# Side-chain swaps in a minibinder against an NlpC/P60 protein

The target is an NlpC/P60 domain-containing protein from Alphaproteobacteria.

Target sequence: MTGRCCLSEEDCMSSINTHVLTLAEGWIGTPYRHQASTKGVGCDCLGLVRGIWRELYGQEPEVTPAYAPDWAERSGEDRLIEAAGRHFTLIDSLGEALPGDLLVFRFRAHYAAKHLGLLAADQHFIHAYEQAAVVRSALVPAWQRRVAGVYRFPEK

Starting binder: REEALERVAIAAFPRLAEREERDDPSGAEVRRYVDALLERNGISREEFYRYFARMLGEDELRLLEYN

Backbone model:
């Protein structure tokens, strides 16, 4: 029951996700470059998320140790899931996801998550992938089956 | 070597997964993309196919001409 403050609450509660999507759309067309995070110049999937984070908050997450700057660089440990849990709010499932939420993908159940994207409208998502750029792709069943986590950017 | 195979398989997966949504009934565009990716990384088609089937499953591979 939010009739009196509905517009105000919707503006407050939806602003971070709307802001994330606007930023991610601005990255569309950025060429893929392994380990890069420079809008319009180059990024990989993690670099896209790092870039959006910098634009939202002014700097990359400081709780990440200086000697572990890359979320997906290492071995079979689930580093992407662990880092997401430290910096983002966990969302229960893809069914509860809203546009602007972070999607973390694992390609096989016994392996570490290796890919990231941002949920967009119309069952699409925005991500960077090899030999392409930051693009909007359909969240087809093959991608849906590989969602390992859904996360929301924290409020400012 | 395994890291390179994994990176290539992950890079190829989007095009393979999206084939049904794209207007590419022959699979020629996806095949050209994958072949270029393999060549750039010095990986044979046989290596790629075995690794992809083992790590990501065969369902997406059925979308290629080889299905």
């Amino acid at each position: 029951m939010t009739g009196r403050c509905c517009l105000s609450e919707e503006d407050c509660m939806s602003s971070i996700n709307t802001h994330v999507l606007t930023l991610a759309e601005g990255w569309i067309g950025t060429p893929y470059r392994h380990q890069a995070s420079t809008k319009g110049v180059g990024c990989d999937c993690l670099g896209l998320v790092r870039g959006i984070w910098r634009e939202l908050y002014g700097q990359e997450p400081e709780v990440t140790p200086a000697y572990a700057p890359d979320w997906a660089e290492r071995s079979g440990e689930d580093r992407l899931i662990e880092a997401a849990g430290r910096h983002f709010t966990l969302i229960d499932s893809l069914g509860e996801a809203l546009p602007g939420d972070l999607l973390v993908f694992r390609f096989r159940a016994h392996y570490a998550a290796k890919h990231l994207g941002l949920l967009a409208a119309d069952q699409h998502f925005i991500h960077a992938y090899e030999q392409a750029a930051v693009v909007r792709s359909a969240l087809v069943p093959a991608w849906q089956r590989r969602v390992a986590g859904v996360y929301r950017f924290p409020e400012k | 070597r395994e890291e390179a195979l994994e990176r290539v398989a992950i890079a190829a997966f989007p095009r393979l997964a999206e084939r049904e949504e794209r207007d590419d009934p022959s699979g020629a565009e996806v095949r050209r993309y994958v072949d270029a990716l393999l060549e750039r990384n010095g990986i044979s088609r046989e290596e790629f196919y075995r690794y992809f089937a083992r790590m990501l499953g065969e369902d997406e591979l059925r979308l290629l001409e080889y299905n």

All structures and binding changes here are computed predictions, not measurements.

## Helix 1 and the target strand around Tyr129

P14Q/E18D, in binder helix 1, ranks better than the starting design and becomes the reference, the best design so far, on which mutants are built and against which they are judged. Gln14 keeps proline's packing against target Tyr129 and Trp143 and adds hydrogen bonds to Tyr129 and the Glu130 backbone. Binder residue 18 trades its hydrogen bond to target Ser137 for one to Tyr129. The added bonds plausibly help, though neither swap is tested alone.

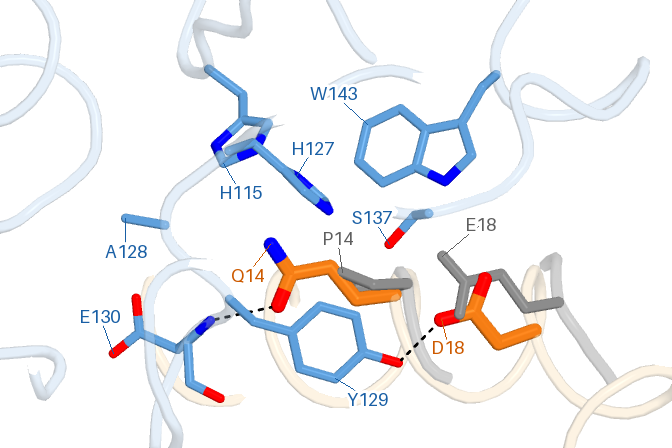
P14Q/E18D near target Tyr129, Glu130 and Trp143, with old side chains gray, new ones orange and target residues blue. Dashes in these pictures mark polar contacts in a single prediction; only those that persist from model to model count as bonds in the text.

D18I comes out behind in the prediction. Isoleucine cannot reproduce the hydrogen bond from binder Asp18 to target Tyr129, which may be why the mutant has no reliable placement.

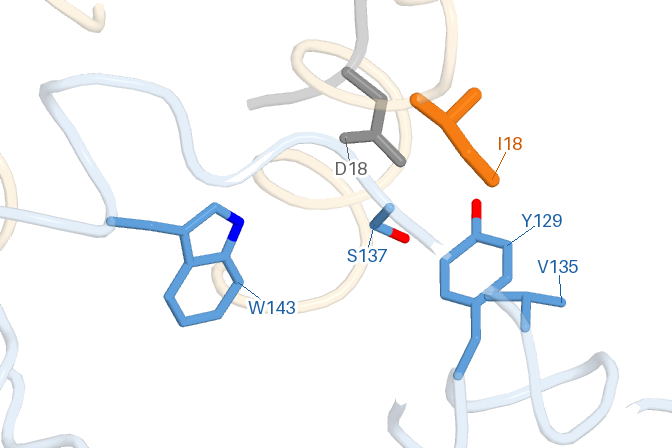
D18I beside target Tyr129 and Ser137.

E2D leaves computed binding about the same and is not kept. Neither acidic side chain, at the start of helix 1, makes lasting contact with the target.

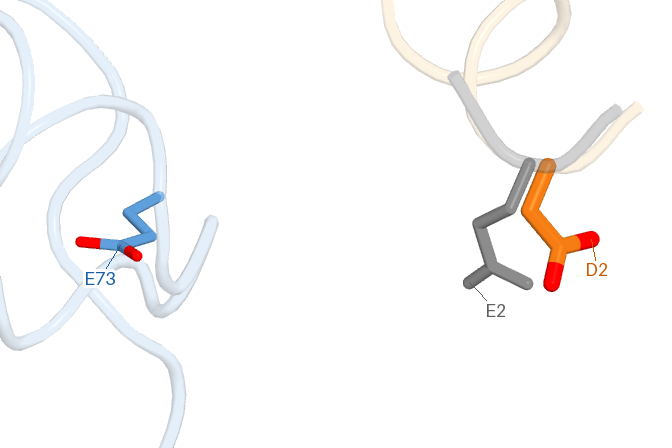
E2D with target Glu73.

I10D/A11I/R15N ranks far worse, and its bound arrangement is uncertain. In the reference, binder Ile10 rests against target Phe107, Ala11 against Glu130, and Arg15 against Tyr129 while bonding to the Glu130 backbone. A charge beside the phenyl ring could be costly, but the other swaps may share the blame.

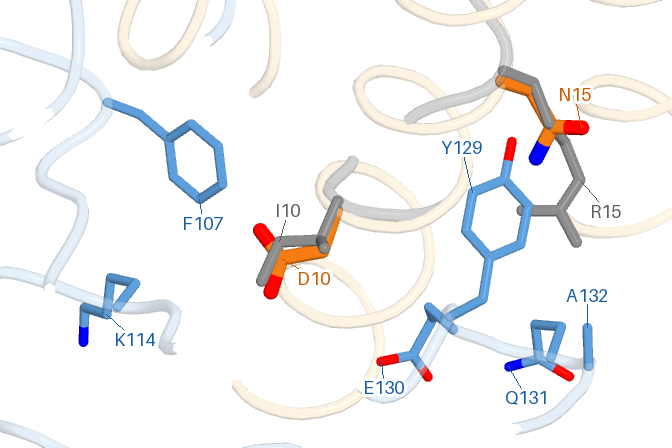
I10D and R15N near target Phe107, Tyr129 and Glu130, with the mutant overlaid on the reference pose.

D18Y underperforms in silico and yields no dependable model of the complex. With isoleucine also behind, the site beside target Tyr129 seems to prefer a short polar group to a bulky one.

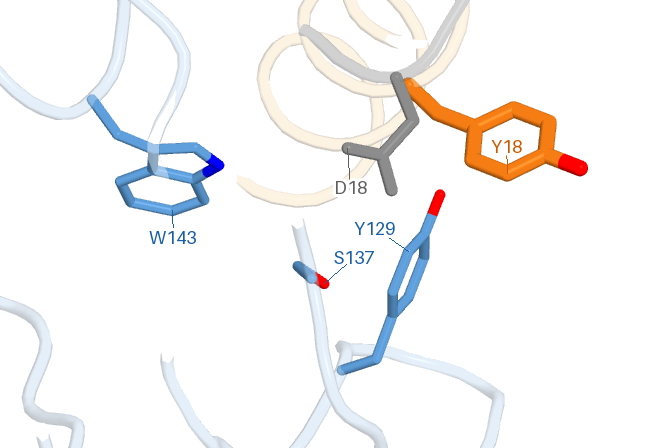
D18Y near target Tyr129, Ser137 and Trp143.

## Helices 1 and 3 around target Phe107 and Glu130

L56M, in helix 3, ranks far better and is carried forward. Like leucine, Met56 lies against target Phe107, but it also makes a backbone hydrogen bond to target Arg146, restoring one seen in the starting design. Binder Gln14 gains contacts with target His127 and the Ala128 backbone. The flexible, unbranched methionine may let both helices settle more closely.

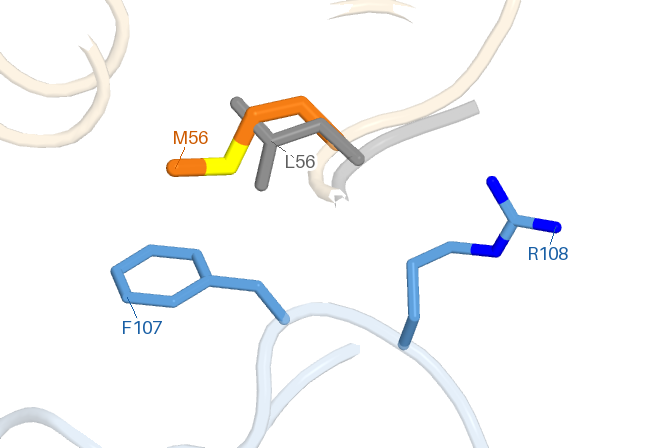
L56M beside target Phe107 and Arg108.

With R7F/A11M, computed binding goes down sharply. Binder Arg7 touches target His34 and forms a salt bridge with Glu130, whereas Phe7 only grazes Glu130 and Gln131. Binder Met11 extends alanine's Glu130 contact to Gln131. The lost charge pair, the added bulk on helix 1, or both could be responsible.

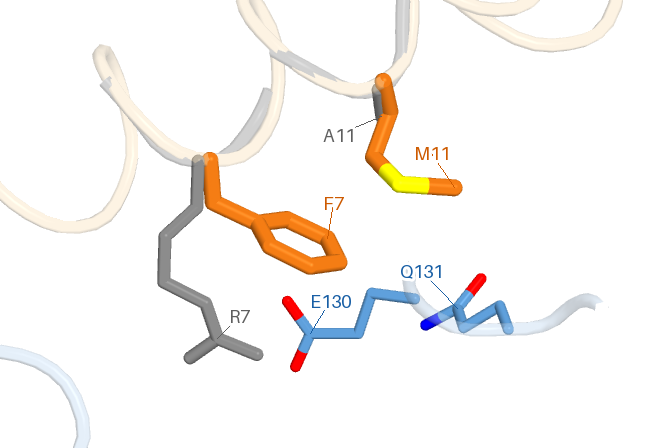
R7F/A11M near target Glu130 and Gln131, with the old binder overlaid on the new pose.

F13L is expected to hurt greatly. Phe13, on binder helix 1, nests among target Phe107, Ala142, Trp143 and Arg146, while the mutant cannot be placed with confidence. Leucine is also hydrophobic, so the ring's size and flat shape probably matter.

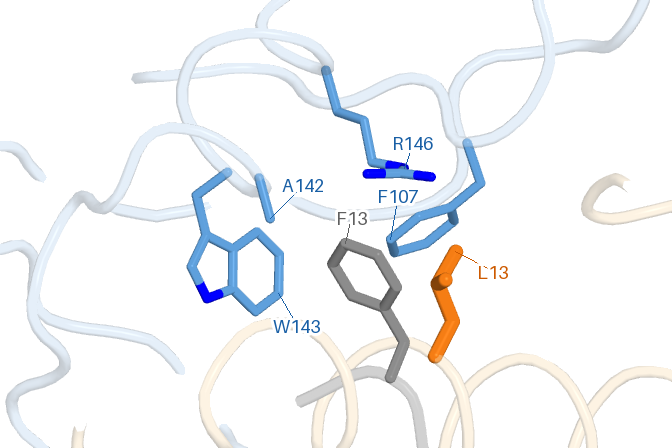
F13L among target Phe107, Ala142, Trp143 and Arg146.

Q14L/M56F falls far behind in the prediction. Binder Leu14 still meets target Tyr129 and Trp143 but loses glutamine's hydrogen bonds. Binder Phe56 keeps the contact with target Phe107 without the backbone bond to Arg146. Hydrophobic packing alone appears insufficient, although the two effects cannot be separated.

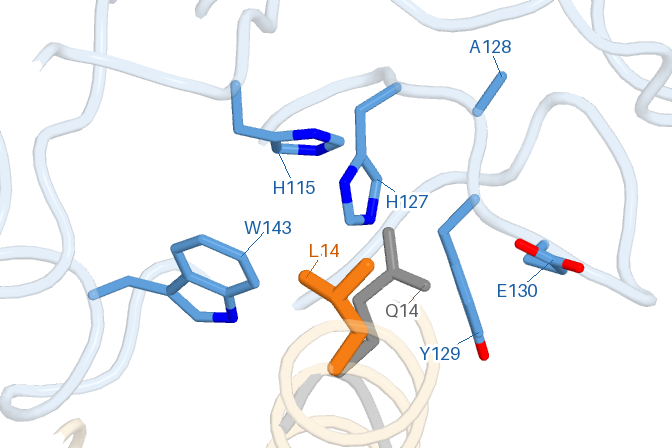
Q14L near target His127, Ala128, Tyr129 and Trp143.

E3Q/R15Q/M55F/E60W ranks far worse. On helix 1, residue 3 loses its hydrogen bond to target His34, and residue 15 bonds to Tyr129 instead of the Glu130 backbone. Binder Phe55 adds target Phe107 to methionine's Tyr111 contact. On helix 4, Trp60 replaces salt bridges to target Arg145 and Arg146 with packing against Ala142 and Arg146. No single cause can be identified.

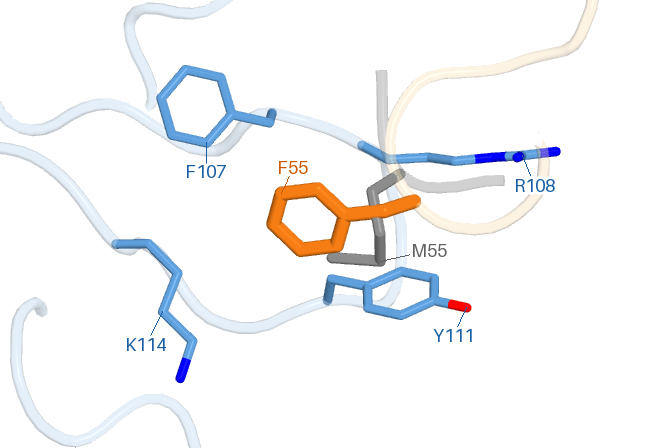
M55F beside target Phe107 and Tyr111.

## Helices 2 and 4 at target Gln131 and Arg146

Y33F outperforms the reference in silico and replaces it. Tyr33, on binder helix 2, only brushes target Glu130 and Gln131, while Phe33 sits against Gln131. Removing the hydroxyl may let the ring approach without burying a polar group.

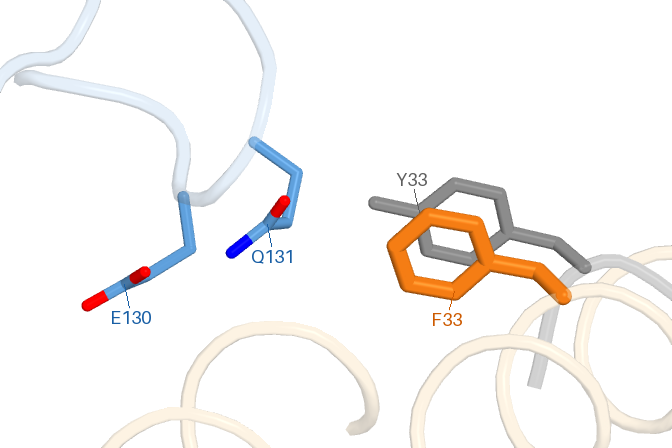
Y33F near target Glu130 and Gln131.

L37E/E60M lowers computed binding. Binder residue 37, on helix 2, gives up most of its contact with target Gln131, and Met60 cannot form glutamate's salt bridge to target Arg146. Binder Asp59 gains a bridge to target Arg145, but Gln14 loses its hold on His127 and Ala128. Either swap could account for the decline.

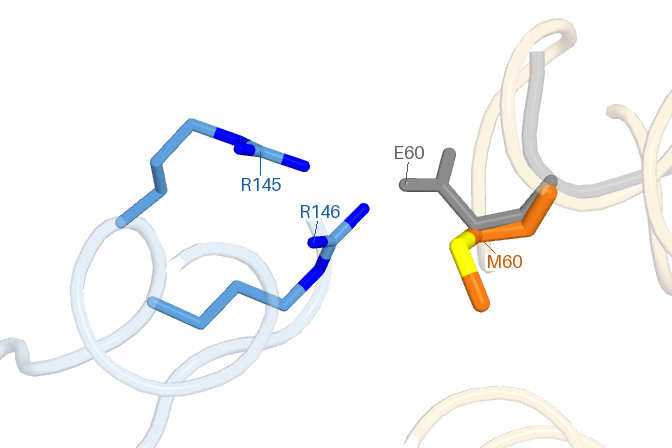
E60M beside target Arg145 and Arg146.

## The target's Phe107 and Trp143 patch and its rim

M56D comes out far behind in the prediction. Met56's contacts with target Phe107 and Arg146 disappear, leaving Asp56 only faintly touching Arg108. Binder Phe13 also loses target Ala142 and Trp143. A short, charged side chain seems to unsettle this whole hydrophobic cluster.

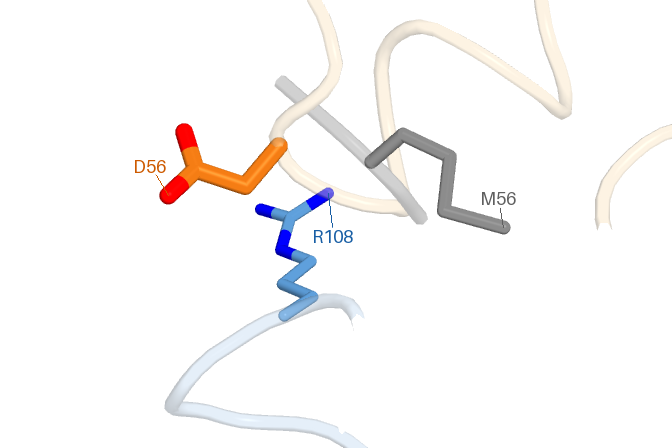
M56D near target Arg108, with the old binder overlaid on the new pose.

I10V/F13V underperforms by a wide margin in silico. Both binder valines reach target Phe107, but residue 10 loses Glu130 and residue 13 loses Ala142, Trp143 and Arg146. Together with F13L, this suggests that smaller side chains underfill the pocket, though I10V may contribute.

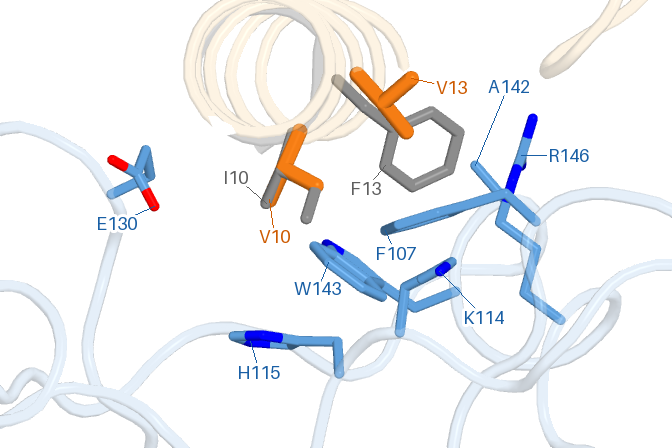
I10V/F13V near target Phe107, Trp143 and Arg146.

E29P/E60A/L63A is expected to help and becomes the reference. Binder residues 29, in helix 2, and 63, in helix 4, have no persistent target contact before or after. Ala60 gives up the salt bridge to target Arg146, so that bridge is dispensable here. Meanwhile binder Asp59 pairs with target Arg145, and binder Glu20 and Glu21 meet target Val140. The swapped residues' own contacts do not explain the gain.

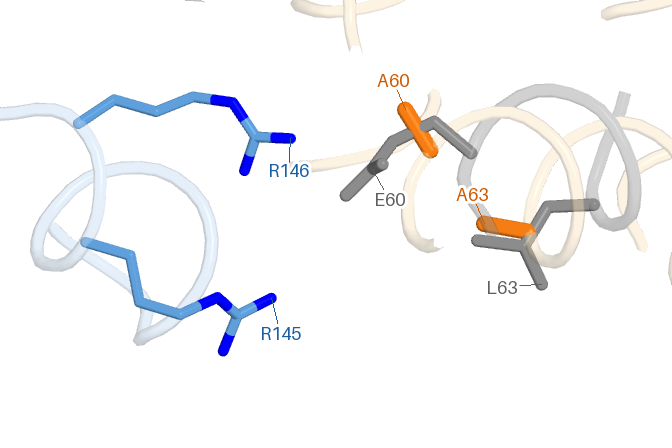
E60A and L63A with target Arg145 and Arg146.

I10W ranks far worse. Isoleucine touches target Phe107, and tryptophan additionally reaches Lys114, His115 and Trp143. However, binder Phe13 loses Phe107, and binder Gln14 loses target His127 and Ala128. The large ring apparently gains its contacts by displacing more valuable neighbors.

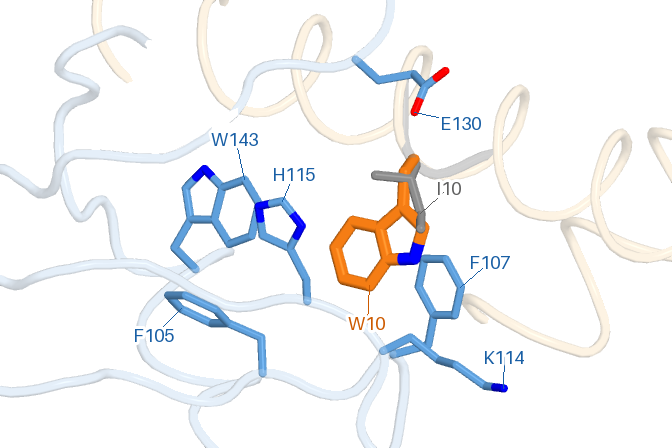
I10W among target Phe107, Lys114, His115 and Trp143.

With E2R/R19L/E21A/P25T, computed binding goes up, and all four swaps are kept. Binder Arg2 forms a salt bridge with target Glu73, which neither glutamate nor aspartate could offer, although binder Glu6 now lies near that same negative charge. Ala21 largely withdraws from target Val140, while binder residues 19, in helix 1, and 25, in the following loop, remain without stable contacts. The new charge pair is a plausible but unisolated cause.

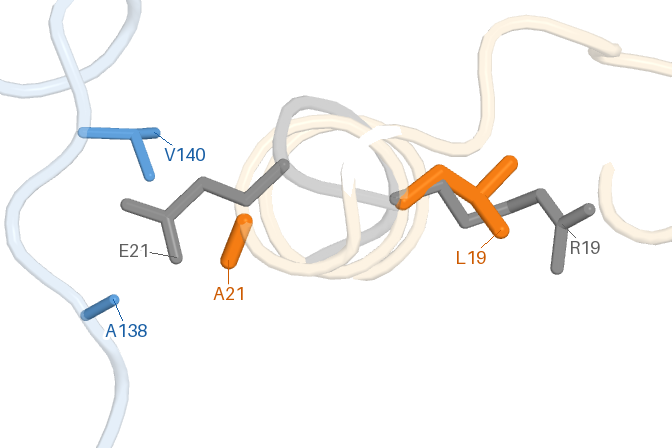
E21A and R19L with target Ala138 and Val140.

## The whole interface

This last mutant is the best design overall and ranks far better than the start. It carries E2R/P14Q/E18D/R19L/E21A/P25T/E29P/Y33F/L56M/E60A/L63A.

Final binder: RREALERVAIAAFQRLADLEARDDTSGAPVRRFVDALLERNGISREEFYRYFARMMGEDALRALEYN

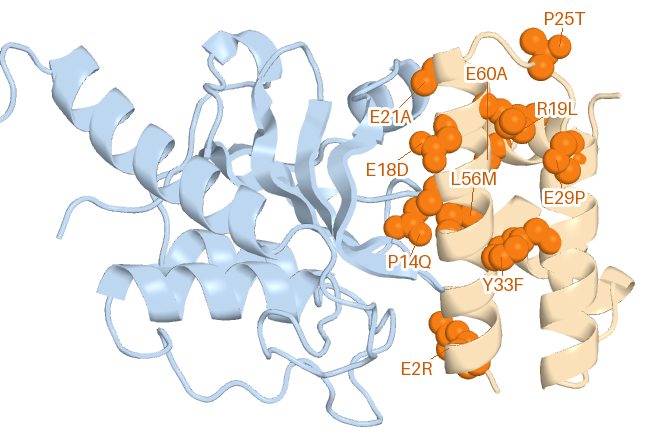
The final complex, with the target pale blue, the binder pale orange and side chains that differ from the start as orange spheres.

The predictions favor a closely fitted hydrophobic cluster around target Phe107, with a binder phenylalanine at 13 that also reaches Trp143, a flexible methionine at 56 and a medium-sized isoleucine at 10. Beside it, they favor hydrogen bonding from binder Gln14 and Asp18 to the target segment around Tyr129. Gln14's bond to the target Ala128 backbone vanishes in many lower-ranked mutants, making it a useful sign of fit.

At the rim, phenylalanine is preferred to tyrosine at binder position 33, against target Gln131. The best model also pairs binder Arg2, Glu6, Arg7 and Asp59 with target Glu73, Lys114, Glu130 and Arg145/Arg146, respectively, though the value of each pair is not isolated.

The predictions argue against smaller aliphatic residues at binder position 13, bulky ones at 18, tryptophan at 10 and aspartate at 56. Extra contacts are not expected to pay if they dislodge Phe13 or Gln14.